Reading a nanobody interface with a Brevundimonas DUF3168 protein

Let us begin with a tyrosine. It sits on a strand of our target, a DUF3168 domain-containing protein from Brevundimonas, where the CDR2 and CDR3 loops of a 117-residue nanobody both reach it. Every structure and binding outcome here is a computational prediction, and none comes from an assay.

Here is the target: MSDVAGVLVKAVVAALAADEAVKALLGDPVRVFDVPPKGALASYLLVGRGVEVPLNAEGGGAEVTLSLSVVSRFSGQEEARAVVAAVRSALDGLAVSDDGVTGCLRVRGAEVFSGSDGRGAYGVLRLRAVMEG

And here is the starting binder: EVQLVESGGGLVQPGRSLTLSCAASGFTSSDLTVGWYRQAPGKQRELVAAIVGGDIYYADSVKGRFTISRDNAKNSIYLQMNSLRPEDTALYYCAAGETQIGDFDYWGQGTQVTVSS

Here is the predicted structure of the unmutated complex.
Amino acid sequence: MSDVAGVLVKAVVAALAADEAVKALLGDPVRVFDVPPKGALASYLLVGRGVEVPLNAEGGGAEVTLSLSVVSRFSGQEEARAVVAAVRSALDGLAVSDDGVTGCLRVRGAEVFSGSDGRGAYGVLRLRAVMEG
Amino acid sequence: EVQLVESGGGLVQPGRSLTLSCAASGFTSSDLTVGWYRQAPGKQRELVAAIVGGDIYYADSVKGRFTISRDNAKNSIYLQMNSLRPEDTALYYCAAGETQIGDFDYWGQGTQVTVSS
């Protein structure tokens, strides 16, 4: 059985890297990382670990949840909200089909938090996919 | 191996202050992302405050009233809560993880804060 969470993460990264609205906000090549860059001065997006929970179906289906974080360096929440909106538009409803695994991604929620001194913001998107393979 | 134990909760009157502490043991890195969450009865757990890579973030509902801090020498995380309101009544949890908000691996058992006249 393929790494179902890994397939989802790969598809998410590929979709973000190809999206024009995401690139307009996070650069080209897009600033998407799986480990926080130390000392980064530009805004970026982190991809969290996929968490796989087997469904009760006998067909081997799984629920995968994944969090994405937006680290915005601009004052206020406007940039973080724009990135959240672009990421939601790029990912909600995304069909995944790779390495014998299929699924559909949903954005289940998003929140934006303010930096302590009015500088910066932190956005979190919660993603969910039901995956079969 | 990492264990988080909250303390400092209690019953307080509106407008008063309370400091929550989270003692951490089994830490292998001072780079952990840490945060405080709260959950009121019948409601979803919500983030209150977090320290991520040296940056501090707050939920809008507590910004200006609550302050998160950490003391790495004592392996402790604090939440100073000022100007408490009845809607702050909740079970407060300390959390820690390696990378980001939303990926916390370690959680405490919680300490109750009740704000009532």

We number each chain sequentially, without an antibody numbering scheme, which makes our tyrosine target Y122. Binder V52 and Y57 approach it from CDR2, and I101 from CDR3. Nearby, the CDR2 backbone hydrogen-bonds to target S114 and S116, while binder Q100 reaches target S67 and S69. Each round makes replacements in the best design so far, which we call the template, and is judged against it.

Round 1. Engineered into the template, Y57->S + Q100->T is predicted to loosen binding greatly. In the template, Y57 lies against target S114, G115, A121 and Y122, while Q100 hydrogen-bonds to target S69 and the backbone of S67. Serine and threonine may be too short to do these jobs, but the variant cannot be placed reliably, and we cannot divide the blame. We keep the template.

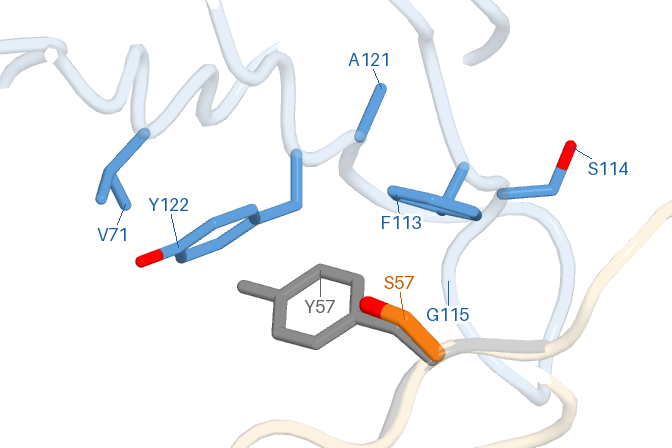
Y57->S laid onto the earlier design's pose near target S114, G115, A121 and Y122, with the old side chain gray, the new one orange and target residues blue. Dashes in these pictures mark polar contacts in a single prediction; the text goes by what most predictions agree on, which may be fewer bonds.

Round 2. With V52->F, the binder may well hold the target more avidly, the prediction says. Valine at this CDR2 position reaches only target Y122, whereas phenylalanine also meets P36, L46 and V71. The larger ring probably covers this hydrophobic patch more fully, enough to outweigh binder I101 losing touch with target V124. We carry F52 forward.

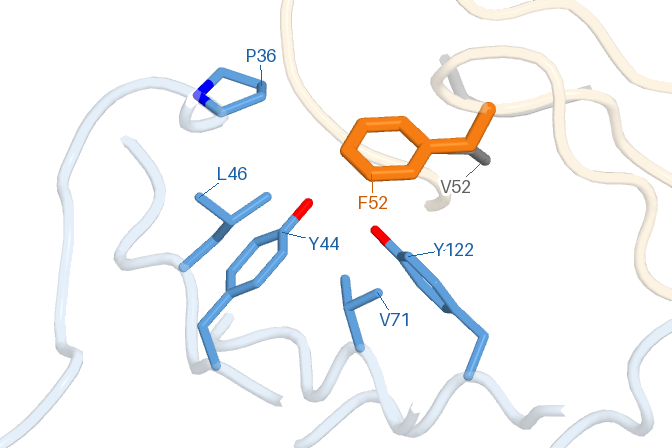
V52->F with target P36, Y44, L46, V71 and Y122.

Round 3. The F52->V + Y57->K variant falls far below the template in predicted binding. It removes the ring covering target P36, L46 and V71, and puts a charge where Y57 meets target G115, A121 and Y122. No dependable complex emerges. Since the starting binder docks with valine at 52, suspicion falls on the lysine. Neither replacement stays.

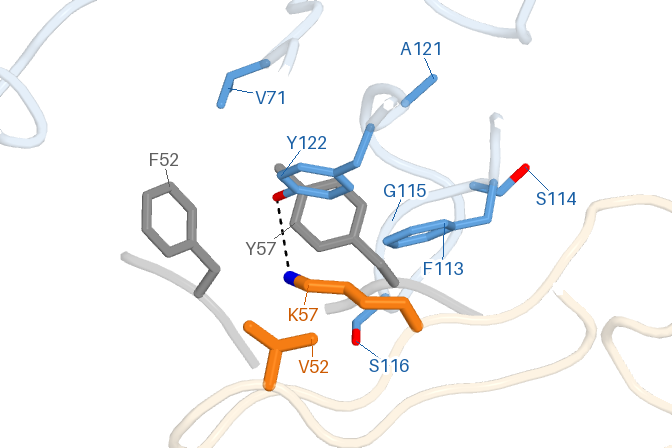
F52->V + Y57->K with target V71, G115, A121 and Y122.

Round 4. Built into the template, D55->E + Q100->L is expected to weaken binding sharply. D55 in CDR2 forms a salt bridge with target R73, and glutamate keeps the charge on a longer arm. Leucine lacks the amide that suits Q100 to target S67 and S69. Either change could hurt, and without a trustworthy structure we cannot say which. We drop both.

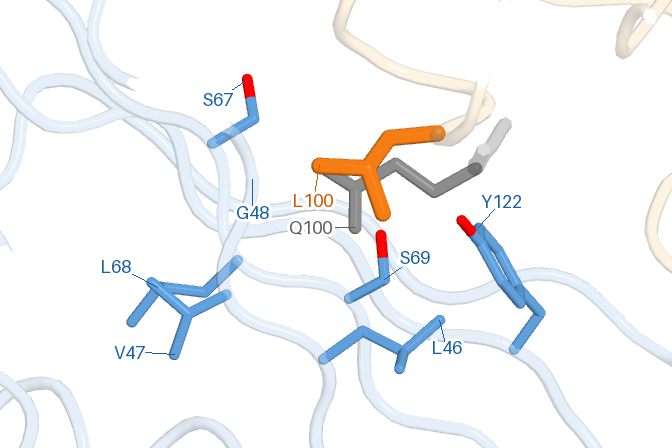
Q100->L with target L46, S67, S69 and Y122.

Round 5. With Y58->M, the binder is predicted to hold on far less avidly. This CDR2 residue keeps its backbone hydrogen bond to target S114 and adds contact with S116, while binder framework residue K63 loses touch with S114. Those shifts hardly explain so large a drop. Perhaps the tyrosine helps hold this stretch of the binder in shape. Y58 stays.

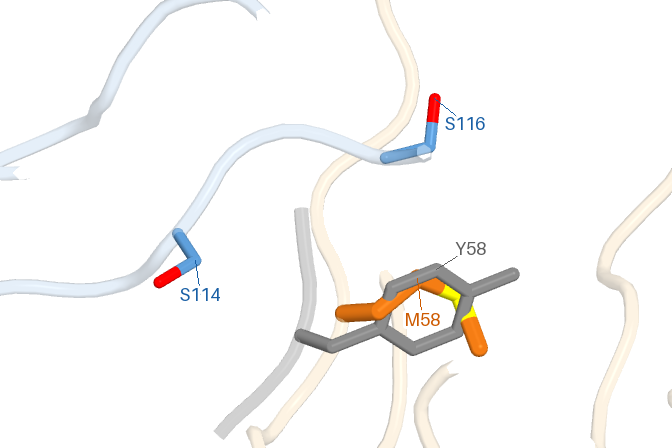
Y58->M with target S114 and S116.

Round 6. The S29->L + I56->P variant outperforms the template in computed binding. Position 29, in CDR1, has no lasting target contact before or after. In CDR2, I56 rests on target S116 and shares a backbone hydrogen bond with it, whereas proline only grazes S114, G115 and S116. Binder D60 also loses a hydrogen bond to target S114, so the contacts do not explain the gain. Proline may stiffen the loop in a useful shape, but neither replacement is tested alone. Both join the template.

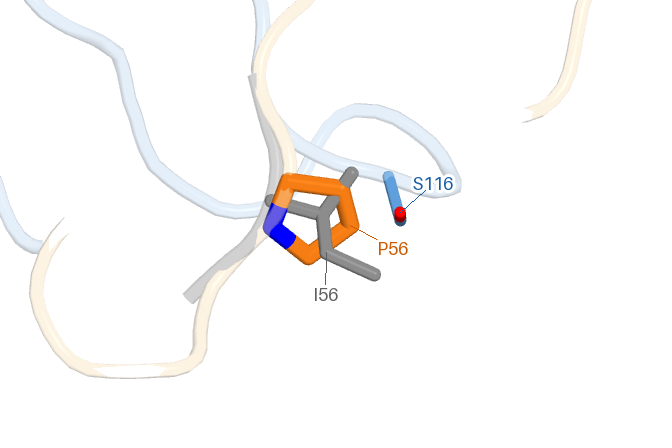
I56->P with target S116.

Round 7. Introduced into the template, Y58->Q + G102->W loosens modelled binding severely. Glutamine removes the ring from the residue whose backbone pairs with target S114. G102 in CDR3 has no persistent target contact, but tryptophan there could crowd the interface or restrict the loop. These remain guesses, because the variant finds no convincing placement. We take neither forward.

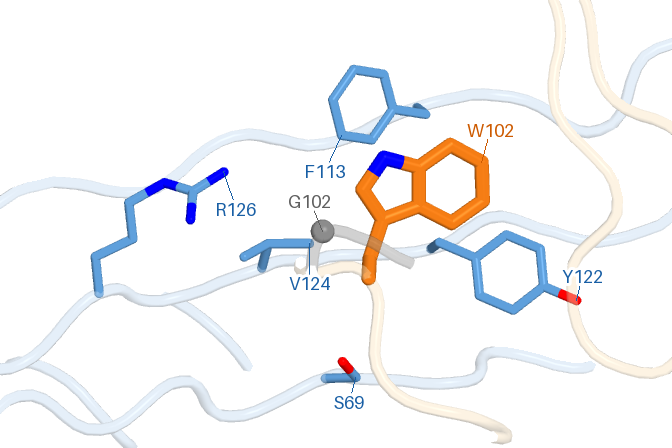
G102->W with target S69, F113, Y122, V124 and R126.

Round 8. With Y57->I + D103->H, we expect the binder to grip much less avidly. Isoleucine puts a branched side chain where a flat ring lies across target S114, G115, A121 and Y122. D103 in CDR3 only brushes target G48 and S67, so position 57 is the likelier cause, though we have no reliable complex to inspect. The template stands.

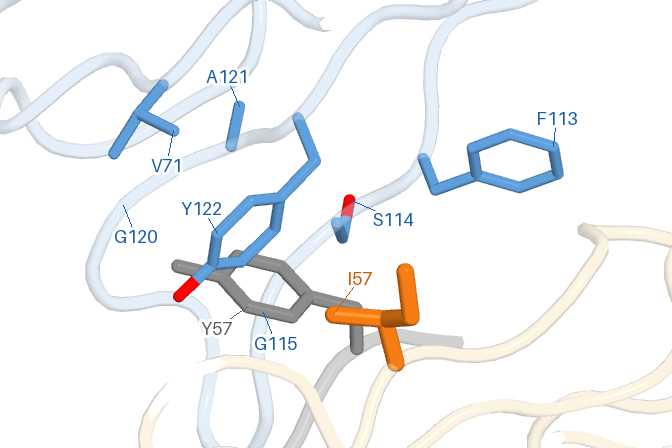
Y57->I with target S114, G115, A121 and Y122.

Round 9. The Y57->V variant's predicted binding trails the template's by a wide margin. Here position 57 changes alone, and that is enough to leave the docking uncertain. Target G115 and A121 have little side-chain bulk, so they plausibly offer a shallow floor that a ring can cover and a short, branched valine cannot. We retain Y57.

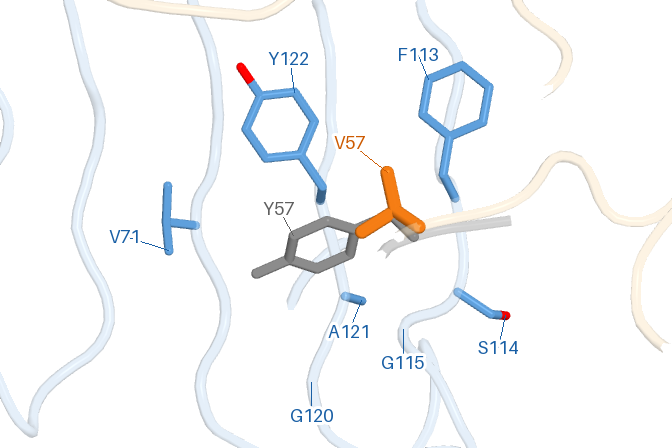
Y57->V with target S114, G115, A121 and Y122.

Round 10. Placed in the template, I101->W + D105->W is computed to weaken binding greatly. Both positions are in CDR3, where I101 leans on target Y122 and hydrogen-bonds to it through the binder backbone, while D105 just skims target R49. The bulky indoles may disturb the loop's fit, but no credible arrangement emerges to separate their effects. Both are left behind.

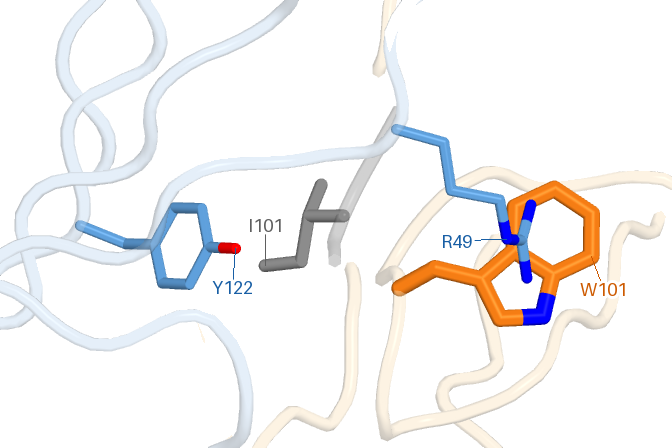
I101->W laid onto the earlier design's pose near target R49 and Y122.

Round 11. With Q100->Y, the binder may well attach less avidly, according to the prediction. The hydrogen bonds to target S67 and S69 give way to bonds with the backbone of target D34 and V47, and the ring settles against L46 and G48. Binder P56 gains a backbone hydrogen bond to target S116, which Y58 now touches too. These additions apparently fail to repay the loss of glutamine's polar fit to the strand. We keep Q100.

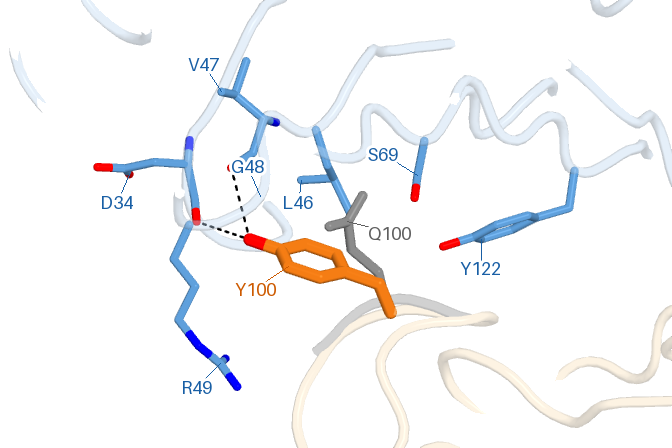
Q100->Y with target D34, L46, V47, G48 and S69.

Round 12. The I101->L variant underperforms the template in modelled binding. Leucine keeps both the backbone hydrogen bond and the packing with target Y122. Binder P56 even gains a backbone bond to target S116, and binder D60 a salt bridge to target R81. The contacts leave the decline unexplained, although isoleucine's branching near the backbone may steady CDR3. I101 remains.

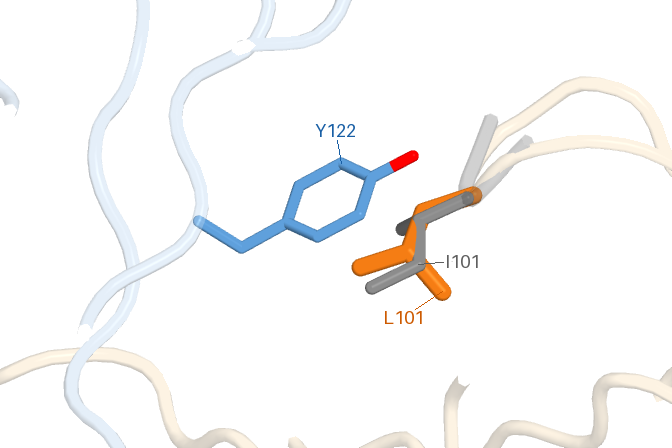
I101->L with target Y122.

Round 13. Engineered into the template, Y57->H + Y58->H is predicted to loosen binding drastically. These neighbors normally cover the target surface around G115 and pair with the backbone of target S114. Histidine is aromatic, but smaller and more polar than tyrosine, and the variant has no well-defined bound position. At one or both sites, a ring alone seems insufficient. The template is unchanged.

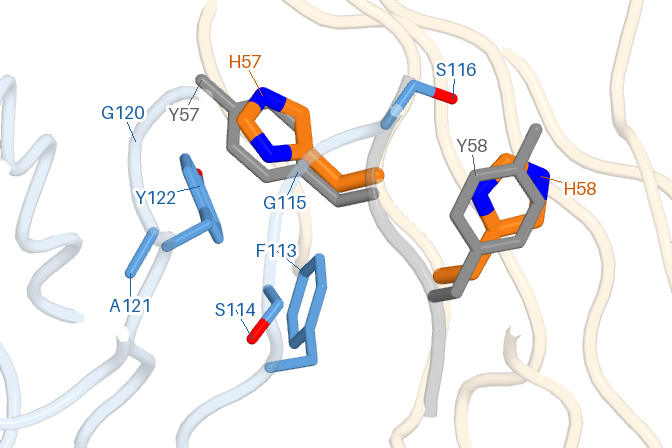
Y57->H + Y58->H with target S114, G115, S116, A121 and Y122.

Round 14. With F52->M + Y58->F, the binder is expected to bind far less avidly. Methionine still meets target L46, V71 and Y122 but misses P36. Phenylalanine keeps the backbone bond to target S114 while giving up tyrosine's hydroxyl. That serine also loses contact with binder Y57 and gains a hydrogen bond from binder K63. Thinner coverage of the hydrophobic patch, the missing hydroxyl or both could be responsible. We adopt neither replacement.

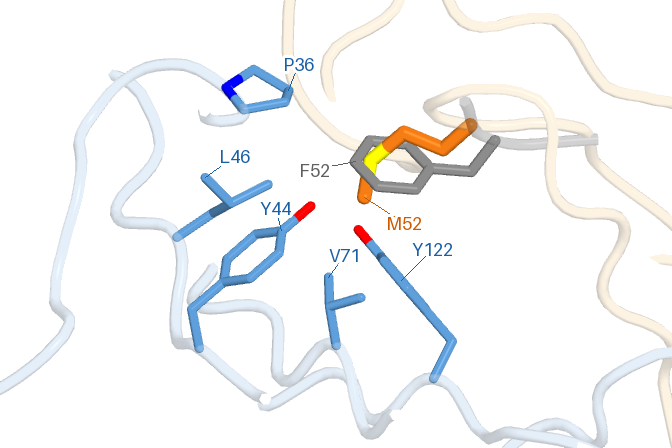
F52->M with target P36, Y44, L46, V71 and Y122.

Round 15. The E98->R variant's predicted binding roughly parallels the template's. This reverses a charge in CDR3, yet neither side chain keeps up any contact with the target, which probably explains the indifference. With no clear gain, we stay with E98.

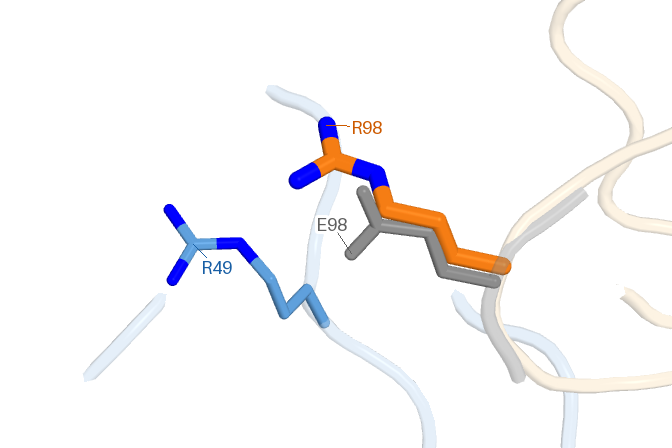
E98->R with target R49.

Round 16. Built into the template, Y58->I cuts computed binding steeply. Y58 bonds to target S114 through its backbone, which isoleucine could do in principle, yet this variant cannot be docked with confidence. Taken with the methionine result, this suggests that tyrosine supports the local structure in a way that hydrophobicity alone cannot. We keep Y58.

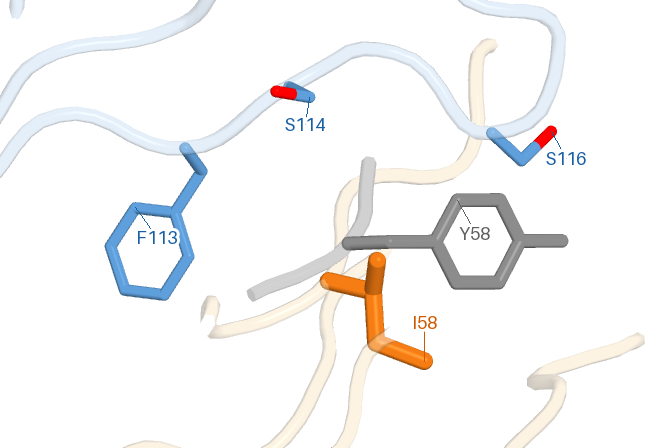
Y58->I with target F113, S114 and S116.

Round 17. With Y57->Q + Y58->M, the binder is predicted to hold the target much less avidly. A flexible amide replaces the ring lying over target G115 and A121, and the bound arrangement becomes uncertain. Methionine at 58 is already costly alone in round 5, so we cannot tell how much the glutamine adds. Neither goes forward.

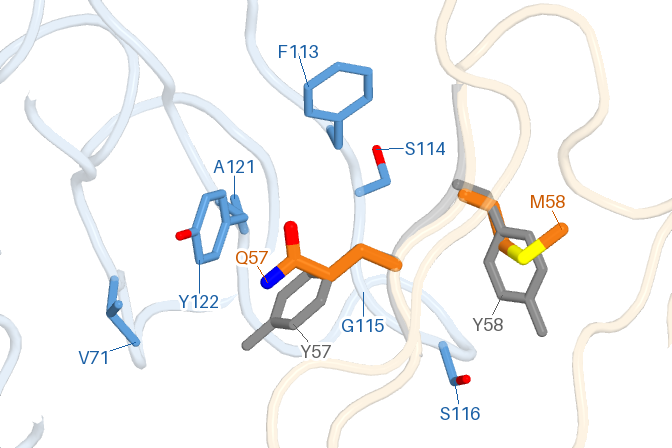
Y57->Q + Y58->M laid onto the earlier design's pose near target S114, G115, S116, A121 and Y122.

Round 18. The Y57->L variant falls far short of the template in predicted binding. Leucine is hydrophobic and longer than valine, but it too yields no reliable complex. We infer that the surface formed by target S114, G115, A121 and Y122 favors tyrosine's breadth and flatness, and possibly its hydroxyl. Y57 stays.

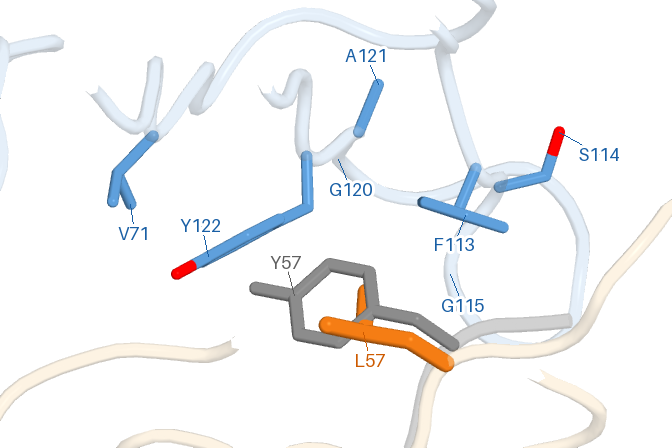
Y57->L with target S114, G115, A121 and Y122.

The best design of the series is therefore the template from round 6, carrying S29->L + V52->F + I56->P. Its predicted binding is far better than that of the starting binder, and confidence in its modelled interface is moderate.

Here is its sequence: EVQLVESGGGLVQPGRSLTLSCAASGFTLSDLTVGWYRQAPGKQRELVAAIFGGDPYYADSVKGRFTISRDNAKNSIYLQMNSLRPEDTALYYCAAGETQIGDFDYWGQGTQVTVSS

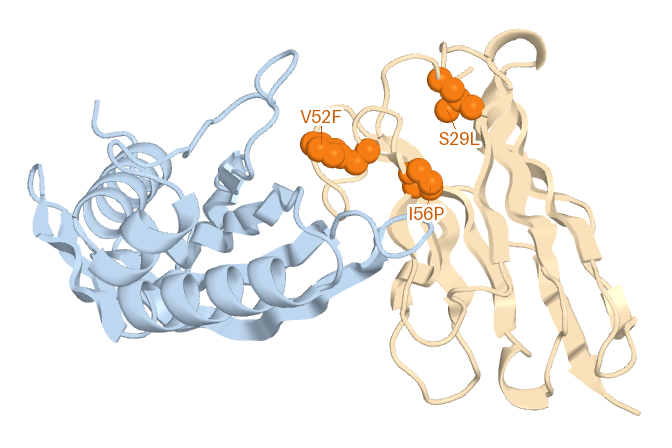
The whole final complex, with the target pale blue, the binder pale orange and the side chains that differ from the start as orange spheres.

So what does this target want from a binder? The predictions favor an aromatic CDR2, with phenylalanine at 52 spanning target P36, L46, V71 and Y122, tyrosine at 57 lying over target G115 and A121, and tyrosine at 58 where the backbone pairs with target S114. In CDR3 they favor glutamine at 100, hydrogen-bonding to target S67 and S69, and isoleucine at 101 against target Y122. Proline at 56 and leucine at 29 are supported only as a pair. Binder L47 and A59 against target F113, D60 at target Q77 and K63 at target S114 complete the modelled interface, though none is varied here.

The predictions tolerate a charge reversal at binder position 98, which makes no lasting contact. They disfavor trading either CDR2 tyrosine for an aliphatic side chain, putting tyrosine at 100, or even moving the branch point at 101. They also caution us against judging by contacts alone, since a variant can keep a hydrogen bond, or gain new ones, and still be predicted to bind less well.